# Mutating a nanobody against a Streptomyces cupin

Our target is a cupin domain-containing protein from Streptomyces chartreusis: MCQTVFQPGTGLPLHSHNVEESVLILEGEATAEIAGEFFDLETGQATWVPAGVPHRLFNRGQGVMRIHWVYGGRDVTRTITATGETFEHLSTHDRGGAPTT

Our starting nanobody, numbered sequentially along its chain, is: QVQLVESGGGLVQAGGSLRLSCAASGRTFSILAMGWFRQAPGKEREFVAAINLVTGTTYYADSVKGRFTISRDNAKNTVYLQMNSLKPEDTAVYYCAADWPGYNDYMSDDKEYWGQGTQVTVSS

In silico complex, binder last:
């Protein structure tokens, strides 16, 4: 079971995965960008993102944002939308202070 | 989708002061941190200062601590760099940068958005 905590004013660059991903907000507030649209989420709400769809989560609130995330497959990759670079999940190129989403 | 425009550079005598401004426009909703880097001729770009736009926490390179102050005006999507007690060694092109995530990685130069740069020249 995978959980990540984002401090205020942190998040990840826009990215995509080779598999689908679900995210549940366990604590705090989140802002999601999915396919160019922005969504405000609160504790208890979730996102679902299909494979290949650019997305991100970030914390614009003053408290921590705790999430639970699940991938819909194995051998997960992350592709950074801005650069097109693709690397394996948790590789040395996979940064941002938290496990990937 | 985000554009950064620096202003306030120029020529100043050693010991003088300048204030740089960086205005962000476009999809600024998602910018979480902003900062300044500088590059002198023949040198690598180096970190100067950064601010977390959510918390207001500031970060400085050792070479500028006590002389430079970064601040923000979130209503204008603008950050400022007040540079006091300027030295010839501060001569450089100063670049504004913005990122997601900006926290804990303020000093690396792998930022998502960059301005065009503004020249600061400090004469002896």
């Amino acid at each position: 079971m995978c959980q990540t905590v984002f401090q205020p004013g942190t998040g990840l660059p826009l990215h995509s995965h080779n598999v689908e991903e679900s995210v549940l907000i366990l604590e705090g507030e989140a802002t999601a960008e999915i396919a160019g649209e922005f969504f405000d989420l609160e504790t208890g709400q979730a996102t679902w993102v299909p494979a290949g769809v650019p997305h991100r989560l970030f914390n614009r609130g003053q408290g921590v944002m705790r999430i639970h995330w699940v991938y819909g497959g194995r051998d997960v990759t992350r592709t950074i939308t801005a650069t097109g670079e693709t690397f394996e999940h948790l590789s040395t190129h996979d940064r941002g202070g938290a496990p990937t989403t | 989708q985000v554009q950064l425009v620096e202003s306030g550079g120029g020529l100043v005598q050693a010991g003088g002061s300048l204030r740089l401004s960086c205005a962000a426009s476009g999809r600024t909703f998602s910018i979480l941190a902003m900062g300044w880097f500088r590059q002198a001729p023949g040198k690598e770009r180096e970190f100067v200062a950064a601010i977390n736009l959510v918390t207001g926490t500031t970060y400085y390179a050792d070479s500028v601590k006590g002389r430079f102050t970064i601040s923000r005006d979130n209503a204008k999507n603008t950050v400022y760099l007040q540079m006091n007690s300027l030295k010839p060694e501060d001569t450089a092109v100063y670049y504004c940068a913005a990122d997601w995530p900006g926290y804990n990685d303020y000093m690396s130069d792998d930022k998502e958005y960059w301005g065009q740069g503004t020249q600061v020249t400090v004469s002896s």

Every structure and outcome you will meet here is a computed prediction, and none is a laboratory measurement.

## Round 1: S30G

We begin in the binder's CDR1, where S30 rests against target F38 and F58, and S30G removes its side chain. Next to the incumbent, our best design so far, the variant is predicted to bind equally well. Glycine only grazes target R56 and F58, so the serine probably contributes little. We keep the starting design.

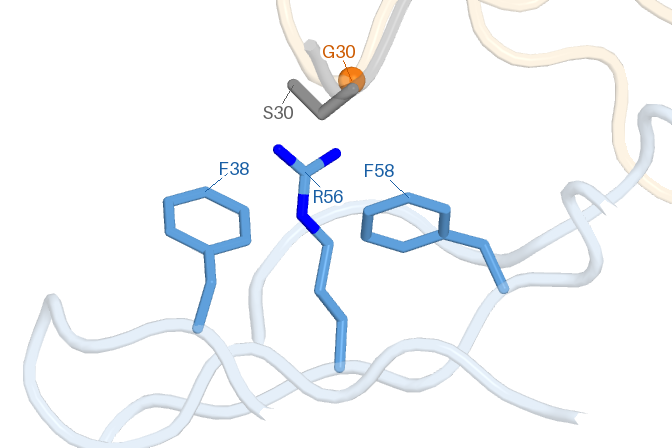
S30G beside target F38, R56 and F58, with the old side chain in gray, the new residue in orange and target residues in blue. Dashes in these pictures mark polar contacts in a single prediction; the text counts only contacts that most of the models share.

## Round 2: F29E and D105F

Now F29E puts a charge where a CDR1 ring meets target F38, while D105F changes a CDR3 residue with no lasting contact. The modelling suggests unchanged binding. E29 still touches F38 and also reaches target R60, while F105 stays unengaged. Position 29 apparently does not require a ring. Neither mutation is kept.

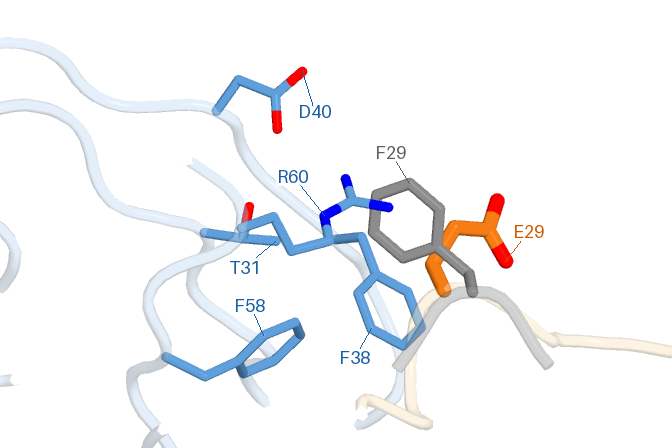
F29E with target F38, D40, F58 and R60.

## Round 3: L32H

Binder L32, in CDR1, nestles against target G9, T10 and F58. We evaluate L32H, and this binder is predicted to bind more weakly than the incumbent. No reliable pose emerges, so we can only infer that a polar ring suits this spot less than a hydrophobic, branched side chain. Leucine stays.

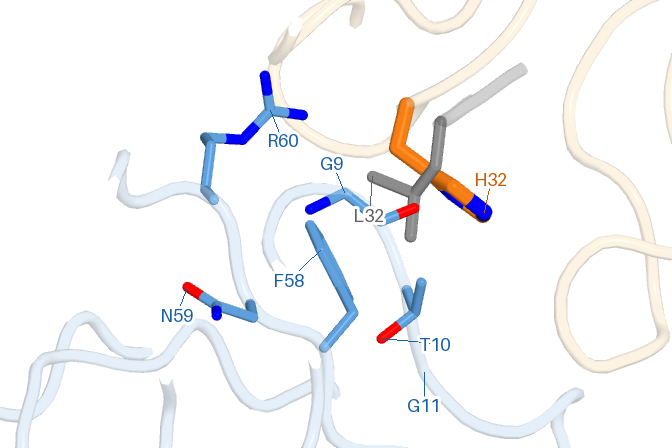
L32H with target G9, T10, F58 and R60.

## Round 4: L32W

Take the same leucine, lying between the target's G9–T10 loop and F58. Were the binder to take on L32W, the expected result would be a loss of binding. Again the binder cannot be placed with confidence. Tryptophan offers plenty of hydrophobic surface, so size and shape probably matter too. We discard it.

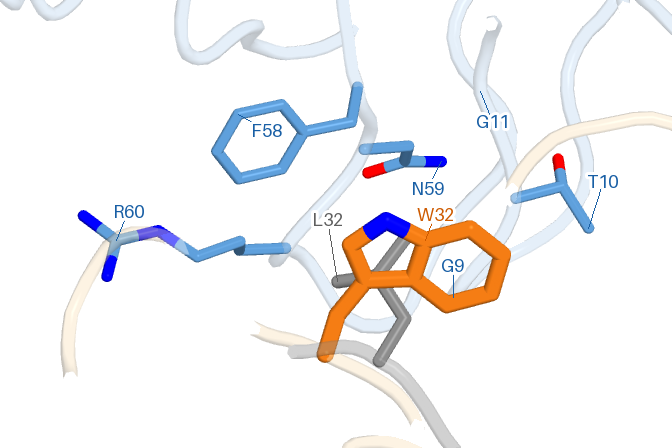
L32W with target G9, T10, F58 and R60.

## Round 5: S30H

Back at the binder serine touching target F38 and F58, we try a larger residue. S30H has no predicted effect on binding. Histidine leans on target R56 and F58, while binder W100 loses its contact with R56. This looks like an even trade, and the incumbent stands.

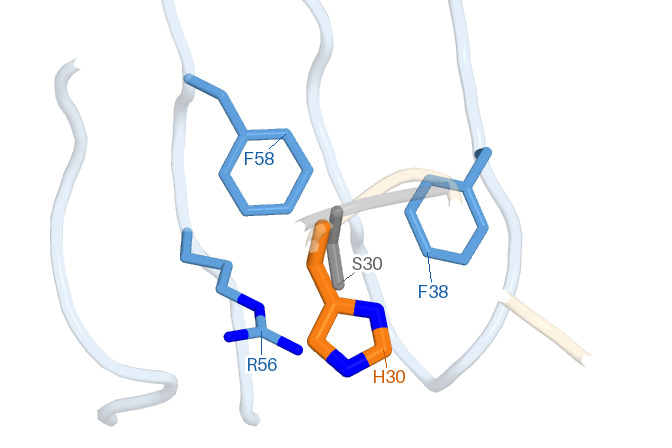
S30H with target F38, R56 and F58.

## Round 6: S30T, N52R, D105E and S108K

Here S30T alters that serine again, and N52R replaces a CDR2 asparagine that hydrogen-bonds to the backbone of target P8. D105E and S108K change CDR3 residues without steady contacts. This binder is a weaker predicted hit than the incumbent, and we drop it. Its pose is uncertain. A long arginine may fit poorly by the target loop, but we cannot separate the four mutations.

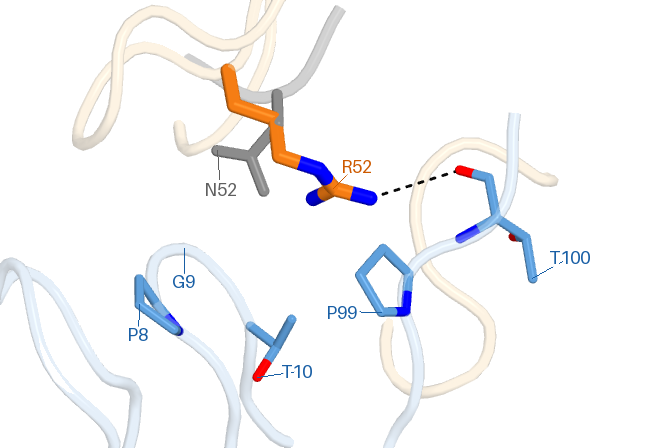
N52R with target P8, G9, T10 and P99.

## Round 7: F29L

With F29L, the binder ring touching target F38 becomes a smaller, aliphatic side chain. Next to the incumbent, this variant is predicted to bind better. Leucine keeps the same partner, so the contacts alone do not explain the gain. Perhaps it fits against F38 more comfortably than either a rigid ring or a charged glutamate. We carry F29L forward.

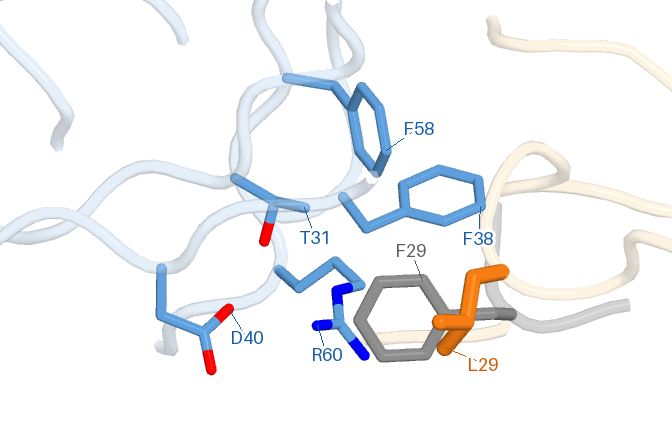
F29L with target F38, D40, F58 and R60.

## Round 8: D110Y

Next, D110Y replaces a CDR3 aspartate that has no stable target partner. The calculation suggests unchanged binding. The tyrosine finds no partner either, although binder Y103 now touches target A98 and hydrogen-bonds to its backbone. Notice that extra contacts need not bring a predicted gain. We leave this mutation behind.

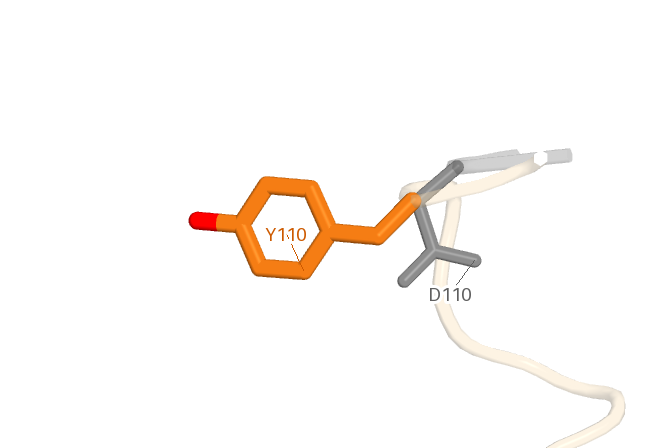
D110Y, with no target residue close enough to draw.

## Round 9: R27F, S30V, L32F and V54Y

Binder R27 forms a salt bridge with target E33, hydrogen-bonds to the G36 backbone and touches F38, while binder S30 skims the nearby surface. Binder L32 meets target G9, T10, F58 and R60. Binder V54, in CDR2, sits against target P8, G9 and R60, its backbone hydrogen-bonded to Q62.

Were the binder to take on R27F, S30V, L32F and V54Y, the predicted result would be a large loss of binding. No trustworthy pose remains. Losing arginine's polar bonds and crowding the target loops with rings are both plausible causes, but neither is isolated. The incumbent stays.

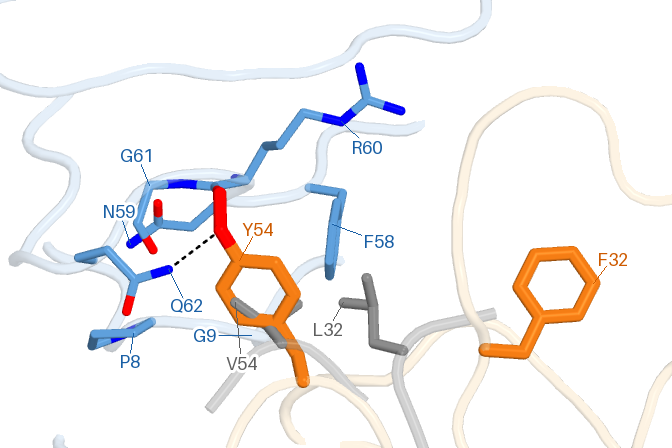
V54Y and L32F with target P8, G9, F58, R60 and Q62.

## Round 10: S30G and P101M

Binder S30 brushes target E33, F38, R56 and F58, and P101 in CDR3 rests on target G9. Together, S30G and P101M improve predicted binding. G30 keeps light contact with F38, R56 and F58, M101 grazes target G11, L12, P13 and R56, and binder L29 gains target R60.

Adding glycine and removing proline both free the backbone, which may let the loops settle differently. S30G alone was neutral, but in an earlier design, so we credit the pair and keep both.

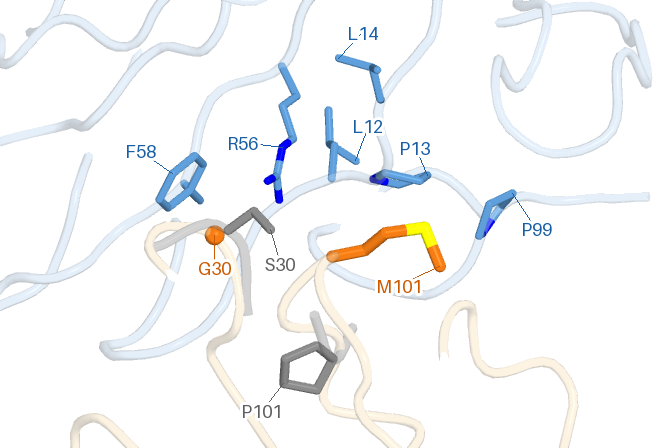
P101M and S30G with target L12, P13, R56 and F58, the old binder laid onto the new pose.

## Round 11: K111A

Binder K111, in CDR3, makes no persistent contact with the target. We evaluate K111A, and the computed binding is weaker than the incumbent's. Alanine makes no contact either, so the interface offers no direct explanation. We retain the incumbent.

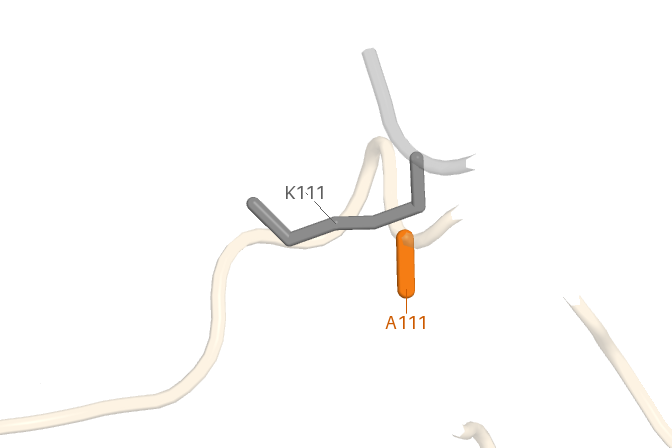
K111A, with no target residue near enough to show.

## Round 12: N52K

Binder N52 now only brushes target P8 and G9, and N52K makes it long and positively charged. This binder is a far weaker predicted hit than the incumbent, with no dependable pose. Lysine may be too long, or its charge costly to shield from water beside the target loop. We keep asparagine.

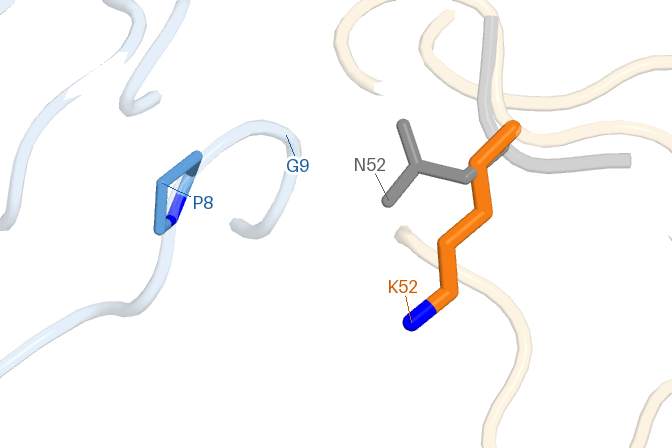
N52K with target P8 and G9.

## Round 13: N52W

What about N52W, a large, uncharged replacement for that same asparagine by target P8 and G9? Next to the incumbent, this variant is predicted to bind far worse, and its placement is unresolved. Charge cannot explain this one. Limited room would fit tryptophan, lysine and the earlier arginine-containing variant alike. Asparagine stays again.

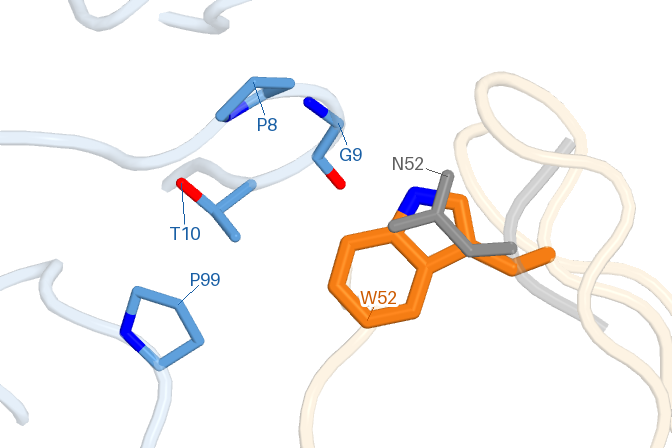
N52W with target P8, G9, T10 and P99.

## Round 14: W100S

In CDR3, W100 lies against target P13, and W100S exchanges its broad ring for a small polar group. The modelling suggests better binding. The S100 backbone hydrogen-bonds to target R56, binder M101 forms a backbone-to-backbone hydrogen bond with target G11, and binder N52 bonds to the target G9 backbone. Removing bulk probably lets the main chains approach each other. W100S joins the incumbent.

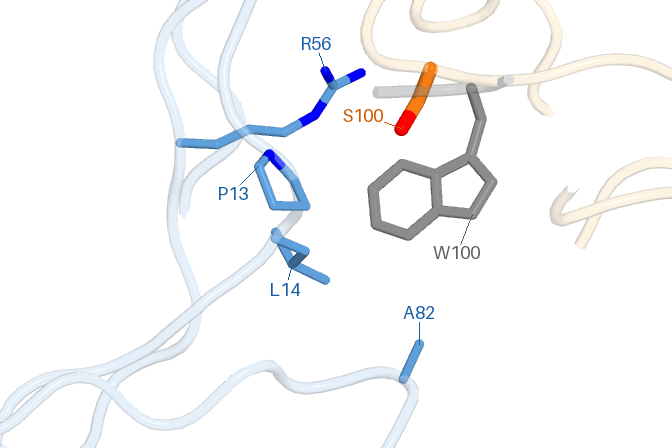
W100S with target P13, L14, R56 and A82.

## Round 15: D109E

Binder D109, also in CDR3, has no steady target partner. We evaluate D109E, which keeps the charge and adds one carbon, and predicted binding is weaker than the incumbent's. Glutamate is equally unengaged, so contacts do not account for the loss. We keep aspartate.

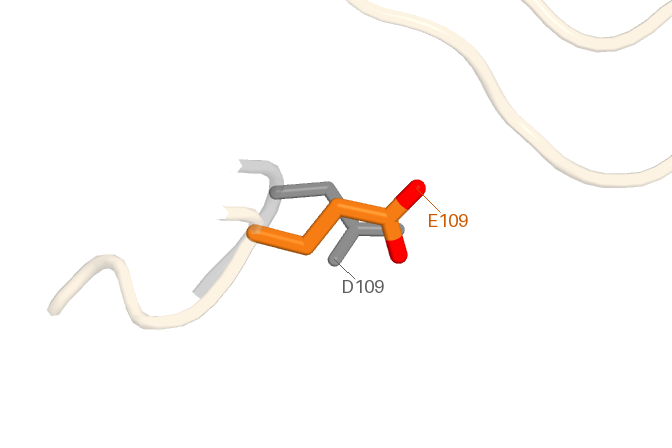
D109E, with no target residue within drawing range.

## Round 16: N104E

Binder N104 is another CDR3 residue without a lasting contact. Were the binder to take on N104E, we would expect no change in binding. Glutamate also finds no partner, which may be why the added charge is tolerated. The incumbent is unchanged.

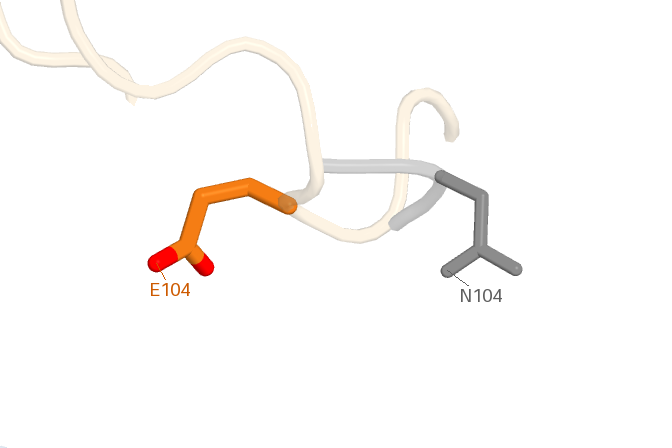
N104E, with the old binder laid onto the new pose and no target residue close enough to draw.

## Round 17: T57S, D105P, Y106L and K111A

Now T57S in CDR2 comes with D105P, Y106L and K111A in CDR3, all at positions lacking steady target contacts. This binder is a stronger predicted hit than the incumbent, and we keep all four. None of the new residues engages the target steadily, so the gain is unexplained by contacts, though a change in loop shape is possible. Remember that K111A alone weakened predicted binding: its companions may outweigh or alter its effect.

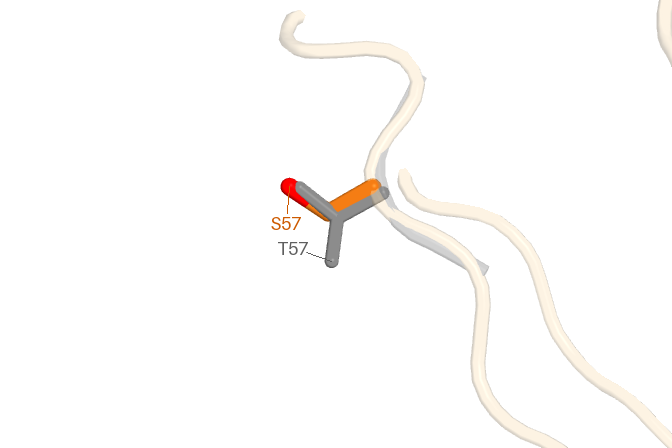
T57S, with no target residue near enough to show.

## The design with F29L, S30G, T57S, W100S, P101M, D105P, Y106L and K111A

This is our best design, predicted to bind far better than the start, with moderate confidence in its modelled interface: QVQLVESGGGLVQAGGSLRLSCAASGRTLGILAMGWFRQAPGKEREFVAAINLVTGSTYYADSVKGRFTISRDNAKNTVYLQMNSLKPEDTAVYYCAADSMGYNPLMSDDAEYWGQGTQVTVSS

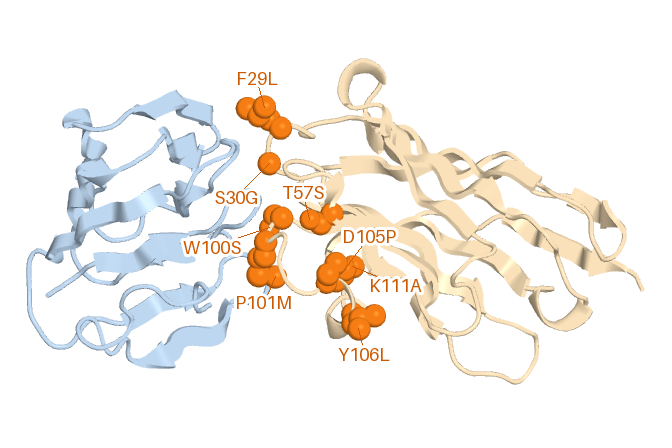
The whole final complex, with the target in pale blue, the binder in pale orange and side chains that differ from the start as orange spheres.

So what does this target want? In CDR1, the predictions favor medium-sized aliphatic side chains against its aromatic strand residues: binder L29 on target F38, and binder L32 between target F58 and the G9–T10 loop. Binder R27 supplies a salt bridge to target E33 and a hydrogen bond to the G36 backbone. Binder position 30 is more tolerant, with glycine's backbone bonding to target R56.

In CDR2, they favor a compact, polar N52 bonded to the target G9 backbone, with binder V54 and T55 resting on target P8. In CDR3, they favor a small residue at 100 and backbone hydrogen bonds, from binder S100 to target R56 and binder M101 to target G11. M101 also lies against target P13, and binder Y103 against target T10 and P99.

The predictions argue against long or bulky side chains at binder position 52, rings at 32, and adding several aromatics across the interface at once. They also favor care with CDR3 residues outside the contact surface, where even a conservative mutation can weaken computed binding.